Engineer: Which surface of the target does this binder cover?

Analyst: A mostly helical patch, with adjoining loops, on a bacterial HTH HARE-type domain-containing protein. The binder is a nanobody, numbered sequentially rather than by an antibody scheme. All structures and binding changes here are computed predictions, not measurements.

Engineer: The target sequence is MYAKTEAAYLILKDYKKPLHVREIIRIALANGMFETKGKTPELSLSASIYSENKLRTQKGESLRFCRIGKETWGLIEWGLEPIKPKVSKWVRRG

The starting nanobody is QVQLVESGGGLVQVGGSLRLSCVVSGSVSYLFIMGWYRQAPGKRREMVADIVSSGYAVYAGSVKGRFTISRDNAKKTSYLQMNNVKPEDTGVYYCRLLYNGNYWGQGTQVTVSS

Backbone model:
């Protein structure tokens, strides 16, 4: 079994494009990467990704996931159009 | 229906090298994640390396920099190149395919001698 964010990371690394959380969940469950007992697997995955980003920010670590659109995630390493201003050299906010 | 066959195991001296191979046969159209796991006597089976179909690989910290996983999608084969082996690398090495569940090989013994 994989943690939800590890499954999402591997799926994105394999598909090499942004995916809606619904699609990430479909792929992960179809391959048995993790199980879900809740009614809201998409919300649970989104919450896990936000939680990882928050934790990494607090630790001063580089983030893995960036939000590309509504419920759609990509990887920061891809260099996609940032939601944030392009001139920022600081990863910490606050 | 899906079978995984490991080869390449055996005796290797400390600091030496060994290459493991795993061939997947049967009715599979897509091999999502291939991997290598190992189990030493009295210990739990642990991940050594995973590789997704696009070639991105992940390693256990204990083998990073010494082992390299690769795959040939056309041949449905994964490889584990083991370099600079240590006594703690001794164990049974299992090929794994993650595709609609887990598939495991029967394992191949690797013994590191001093």
């Amino acid at each position: 079994m994989y943690a939800k964010t590890e499954a999402a990371y591997l799926i994105l690394k394999d598909y090499k494009k942004p995916l809606h959380v619904r699609e990430i969940i479909r792929i992960a469950l179809a391959n048995g990467m993790f199980e879900t007992k809740g009614k809201t697997p998409e919300l649970s995955l989104s919450a896990s990704i936000y939680s990882e980003n928050k934790l990494r920010t607090q630790k001063g670590e580089s983030l893995r996931f960036c939000r590309i659109g509504k419920e759609t995630w990509g990887l920061i390493e891809w260099g996609l159009e940032p939601i944030k201003p392009k001139v920022s050299k600081w990863v910490r906010r606050g | 229906q899906v079978q995984l066959v490991e080869s390449g195991g055996g005796l290797v001296q400390v600091g030496g090298s060994l290459r493991l191979s795993c061939v997947v046969s049967g009715s599979v159209s897509y091999l999502f994640i291939m991997g290598w796991y190992r189990q030493a006597p009295g210990k739990r089976r642990e991940m050594v390396a995973d590789i997704v179909s696009s070639g991105y690989a992940v390693y256990a910290g204990s083998v990073k920099g010494r082992f390299t996983i690769s795959r040939d999608n056309a041949k449905k084969t994964s490889y584990l190149q083991m370099n600079n082996v240590k006594p703690e690398d001794t164990g049974v090495y299992y090929c794994r395919l993650l595709y609609n569940g887990n598939y495991w090989g029967q394992g191949t013994q690797v013994t590191v001698s001093s």

Trial 1 makes the binder replacement V52L, in CDR2. How does it fare?

Analyst: It is predicted to be severely damaging. V52 rests against L10 and D14 on a target helix, and with leucine no reliable binding pose emerges. The longer side chain may not fit there.

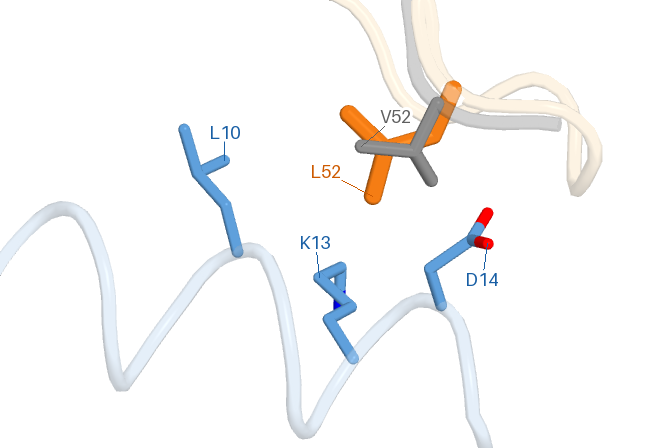
V52L beside target L10, K13 and D14, with the old side chain gray, the new one orange and target residues blue. Each close-up shows one of several predicted models, with close polar atoms joined by dashes; some don't hold up in repeat predictions, and the text doesn't count them.

Engineer: Trial 2 tries Y56L, also in CDR2.

Analyst: The prediction is heavily damaging. Y56 lies against target Y9, L10 and K13, while the leucine variant has no dependable placement. Leucine is hydrophobic but probably cannot cover that surface as a flat ring does.

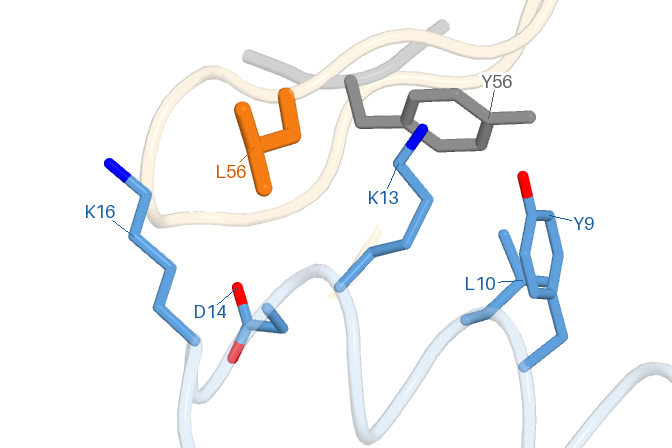
Y56L with target Y9, L10, K13, D14 and K16.

Engineer: What about V58N, further along CDR2, in trial 3?

Analyst: That is predicted to be very damaging. V58 only grazes target L10, yet asparagine leaves the complex uncertain. So light a contact does not explain a loss this large.

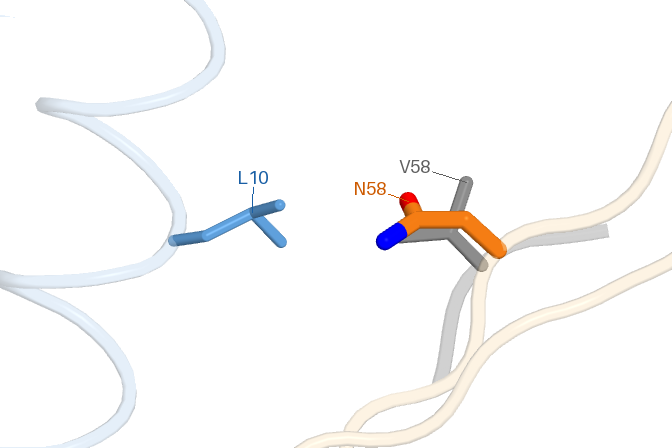
V58N near target L10.

Engineer: Trial 4 is S54L, in the same loop.

Analyst: It is predicted to be strongly damaging. S54 hydrogen-bonds to the backbone of target K13, bonds to D14 through its own backbone, and touches D14 and K16. The variant finds no convincing pose, perhaps because leucine puts bulk where a small hydroxyl fits.

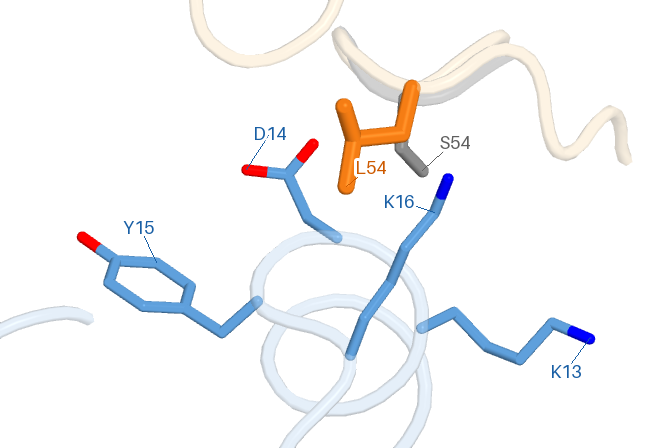
S54L laid onto the earlier design's pose, with target K13, D14, Y15 and K16.

Engineer: And V52A in trial 5?

Analyst: Severely damaging, by prediction, with no trustworthy pose. Alanine presumably leaves a gap against target L10 and D14. Together with V52L, this suggests a space that suits valine's size.

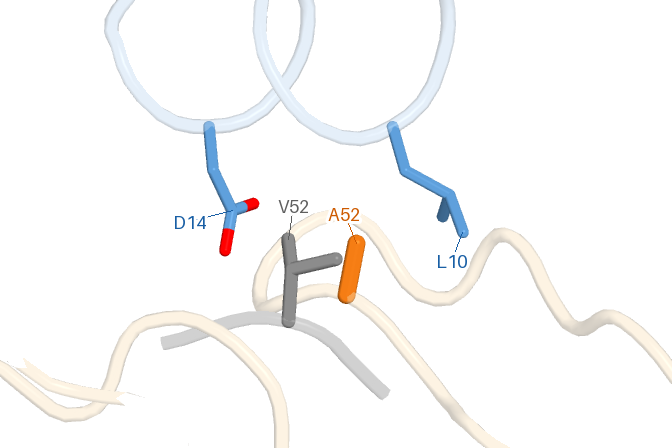
V52A beside target L10 and D14.

Engineer: Trial 6 moves to CDR1 with F32S.

Analyst: This is predicted to be highly damaging. F32 nestles against target D14, N31 and M33, and with serine the binder's placement becomes unclear. A small polar group likely cannot replace the ring's nonpolar surface.

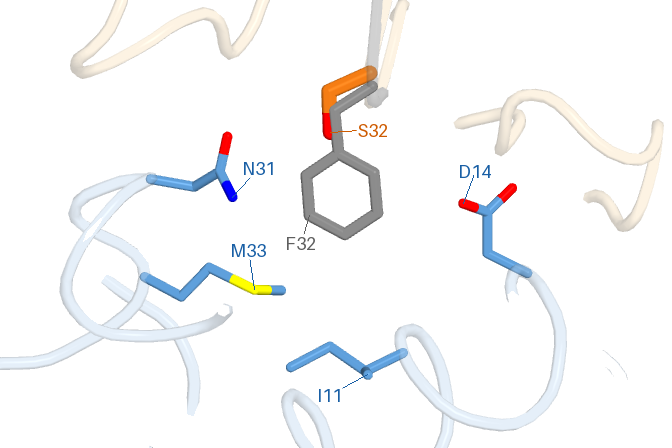
F32S laid onto the earlier design's pose, with target I11, D14, N31 and M33.

Engineer: Trial 7 combines V52L and S53I in CDR2.

Analyst: The pair is predicted to be very damaging and yields no reliable pose. Isoleucine lacks the hydroxyl that S53 offers target D14, but V52L alone already does heavy harm, so the share of S53I is unknown.

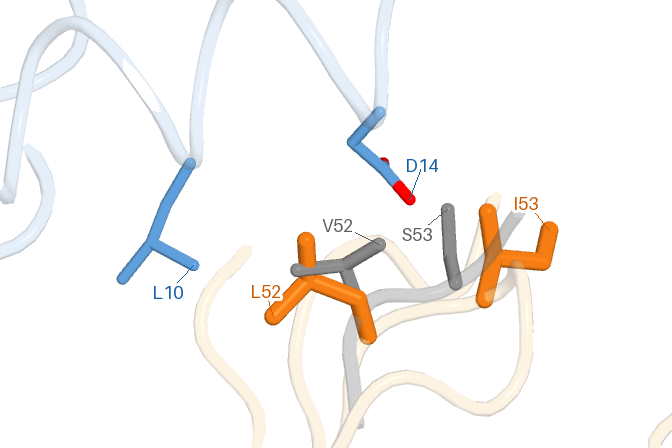
V52L and S53I with target L10 and D14.

Engineer: What does Y56F do in trial 8?

Analyst: It is predicted to be advantageous, and this becomes the best design so far. Phenylalanine keeps tyrosine's contacts with target Y9, L10 and K13. Given the leucine result, the ring seems to matter, while the hydroxyl is dispensable. The unchanged contacts do not explain the gain itself.

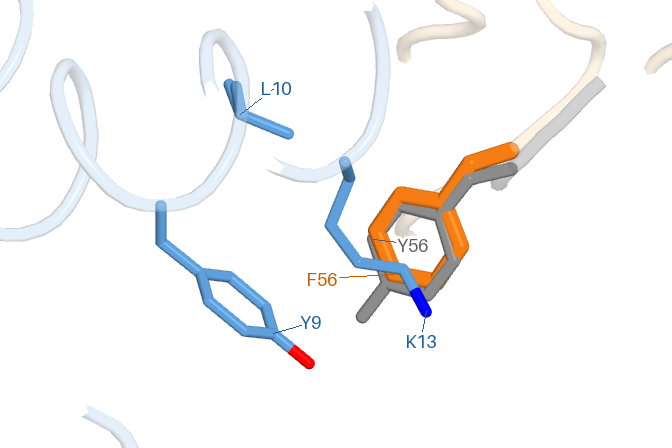
Y56F against target Y9, L10 and K13.

Engineer: Trial 9 adds Y30R in CDR1 and N102P in CDR3.

Analyst: Together they are predicted to be advantageous, and both carry forward. Y30 hydrogen-bonds to target D14, whereas the positive R30 forms a salt bridge with that acid and also bonds to its backbone. N102 has no steady contact, and P102 just brushes target N31.

Elsewhere, binder F32 gains target I11 and Y15, and the backbone of Y99 bonds to N31, while S54 loses D14 and L98 loses Y2. Charge pairing is a plausible reason for the gain, but this trial cannot separate the replacements.

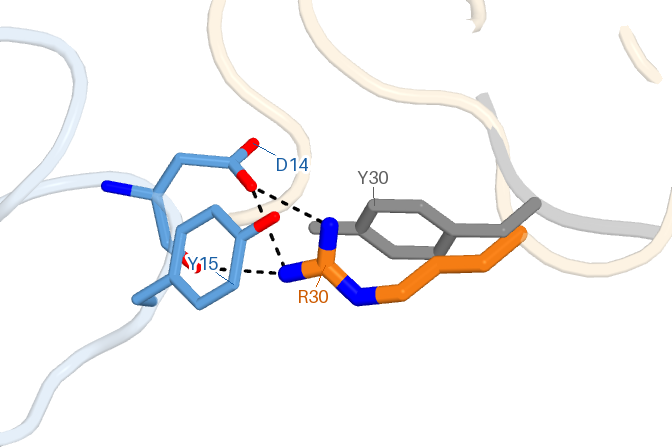
Y30R with target D14 and Y15, the old binder laid onto the new pose.

Engineer: Trial 10 pairs F32A with I33F in CDR1.

Analyst: The combination is predicted to be severely damaging, with no credible pose. F32 by now touches target I11, D14, Y15, I27, N31 and M33, while I33 meets L10. Removing one ring could leave a hollow and adding the other could crowd L10, so either may be responsible.

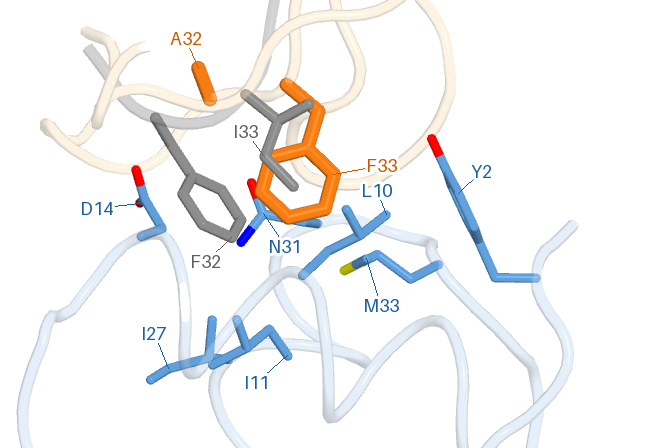
F32A and I33F with target Y2, L10, I11, D14, I27, N31 and M33.

Engineer: How about S53Y, in CDR2, for trial 11?

Analyst: It is predicted to be damaging, though not drastically. Tyrosine keeps the backbone hydrogen bond to target D14 but loses serine's side-chain bond. Binder R30 also loses the D14 backbone, and F32 loses I11 and Y15, although S54 regains D14 and L98 regains Y2. The larger residue may shift the binder's seating.

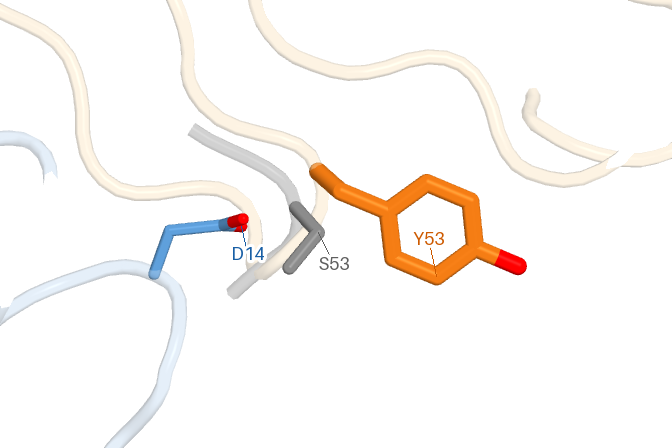
S53Y beside target D14.

Engineer: Trial 12 is F32Y, which adds a hydroxyl to that CDR1 ring.

Analyst: The predicted effect is strongly damaging, and no dependable pose remains. The pocket lined by target I11, I27 and M33 may offer the hydroxyl neither room nor a partner.

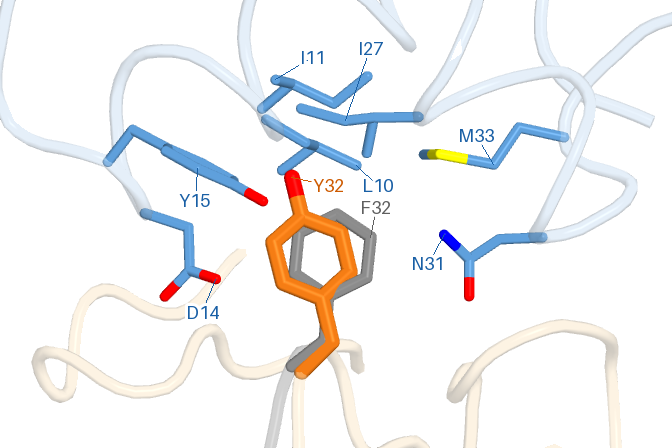
F32Y among target L10, I11, D14, Y15, I27, N31 and M33.

Engineer: Trial 13 brings S54W and F56W into CDR2.

Analyst: They are predicted to be very damaging together. W54 leans on target L10, K13 and D14 but gives up serine's hydrogen bond to the K13 backbone. W56 retains Y9 and K13 but loses L10, as does binder V58. The big rings seem to disturb the fit along the helix, though neither can be blamed alone.

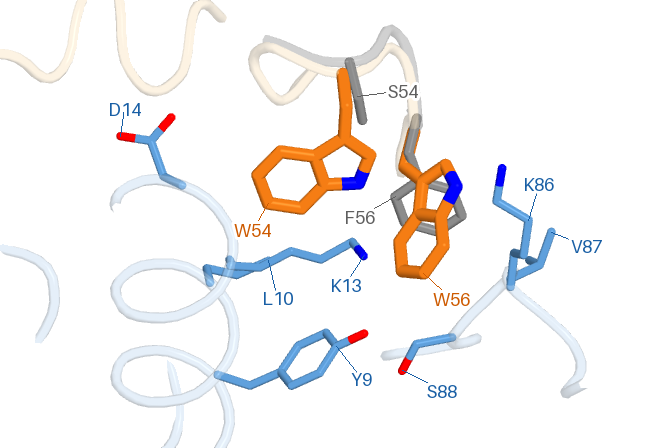
S54W and F56W with target Y9, L10, K13, D14, K86, V87 and S88, the old binder laid onto the new pose.

Engineer: What happens with R96I, in CDR3, in trial 14?

Analyst: It is predicted to be heavily damaging. R96 hydrogen-bonds to Y2 in a target loop, whereas isoleucine makes no lasting contact, and binder F32 loses M33. Arginine's reach and polar tip both appear useful here.

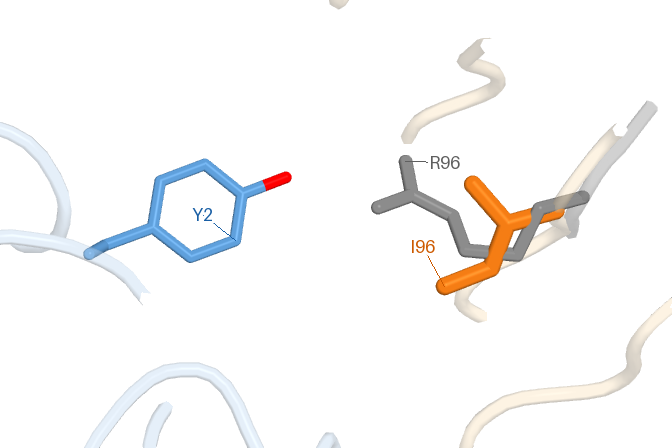
R96I near target Y2.

Engineer: Trial 15 tries F32L in CDR1.

Analyst: By prediction, it is highly damaging. Leucine keeps target D14 and N31 but loses I11, Y15, I27 and M33. Binder I33 picks up M33 and S54 bonds to D14, but R30 loses the D14 backbone, L98 loses M33 and Y99 loses N31. With the serine and tyrosine results, this suggests the pocket needs phenylalanine's shape as well as its nonpolar character.

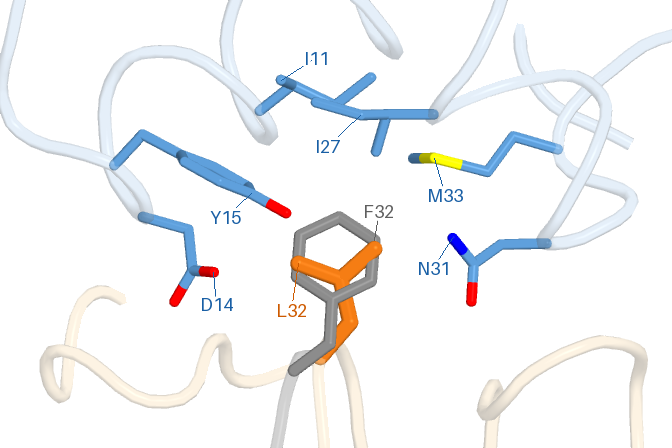
F32L among target I11, D14, Y15, I27, N31 and M33.

Engineer: And L98N, in CDR3, for trial 16?

Analyst: That is predicted to be severely damaging. L98 sits against target N31 and M33, and the variant has no reliable placement. Asparagine is similar in size, so its polarity beside the methionine is a likely cause.

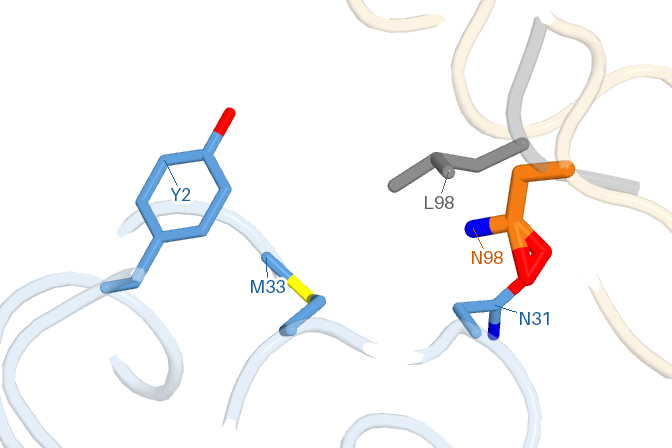
L98N with target Y2, N31 and M33.

Engineer: Trial 17 makes R30G in CDR1.

Analyst: The replacement is predicted to be strongly damaging and leaves the pose uncertain. Glycine cannot supply arginine's salt bridge to target D14 or its bond to that residue's backbone, and it may also loosen the loop.

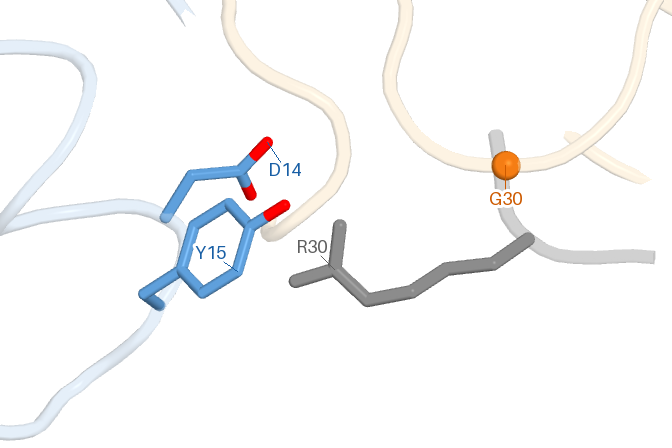
R30G beside target D14 and Y15.

Engineer: What about S54T, in CDR2, in trial 18?

Analyst: It is predicted to be advantageous and joins the best design so far. Threonine preserves the hydrogen bond to the backbone of target K13 and adds contact with K16. Unlike leucine or tryptophan, it stays small and keeps a hydroxyl, which probably lets it add packing without sacrificing the bond.

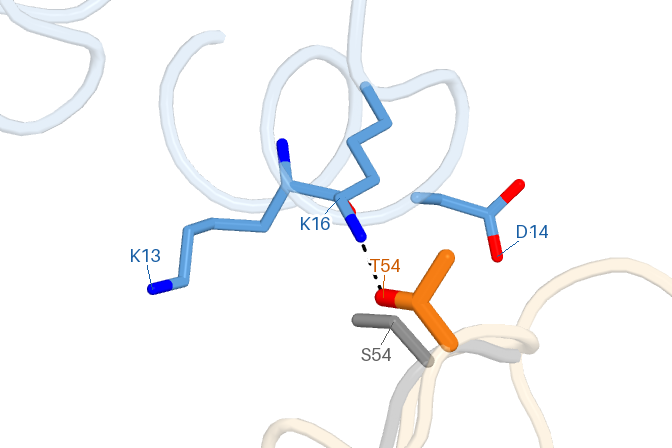
S54T with target K13, D14 and K16.

Engineer: Trial 19 is R30Y, restoring the starting residue in CDR1.

Analyst: It is predicted to be damaging, so R30 stays. Tyrosine hydrogen-bonds to target D14 but lacks the salt bridge, the bond to its backbone and arginine's contact with Y15. Binder F32 loses Y15 too. Since P102 is unchanged, this shows that arginine contributes in its own right, while the proline's value remains unknown.

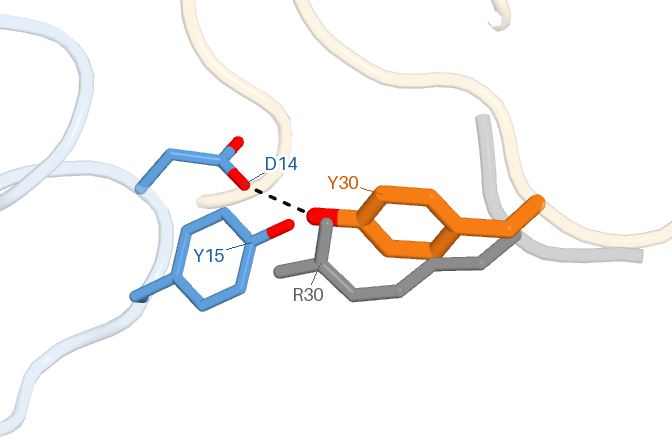
R30Y beside target D14 and Y15.

Engineer: Which design is best overall?

Analyst: The one from trial 18, carrying Y30R, S54T, Y56F and N102P. It is predicted to bind far better than the start, with a confidently modelled interface.

Its sequence is QVQLVESGGGLVQVGGSLRLSCVVSGSVSRLFIMGWYRQAPGKRREMVADIVSTGFAVYAGSVKGRFTISRDNAKKTSYLQMNNVKPEDTGVYYCRLLYNGPYWGQGTQVTVSS

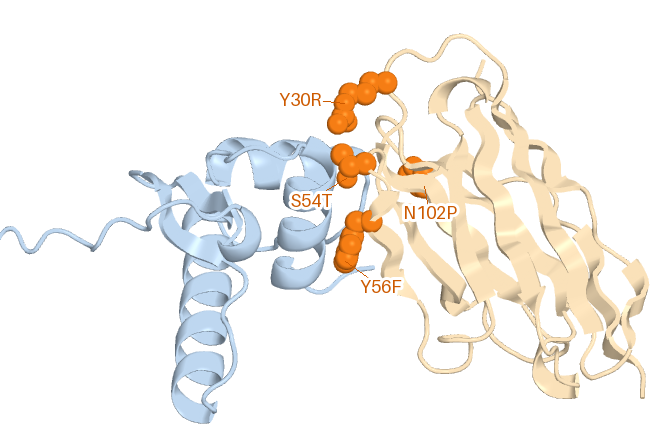
The whole final complex, with the target pale blue, the binder pale orange and side chains that differ from the start as orange spheres.

Engineer: So what does this target want from a binder?

Analyst: The predictions favor surrounding target D14 with a positive arginine at binder position 30 and a small hydroxyl at 53, with threonine at 54 bonding to the K13 backbone. They favor phenylalanine at 32, between target I11, Y15, I27 and M33, and at 56, over Y9, L10 and K13. Compact nonpolar residues, V52, I33 and V58, cover target L10. In CDR3, R96 reaches target Y2 and L98 covers M33, while the backbone from 99 to 101 bonds to N31 and A30.

The predictions argue against resizing V52, putting bulky residues at 53 or 54, giving up the ring at 56 or either arginine, and introducing polar groups at 32, 58 or 98.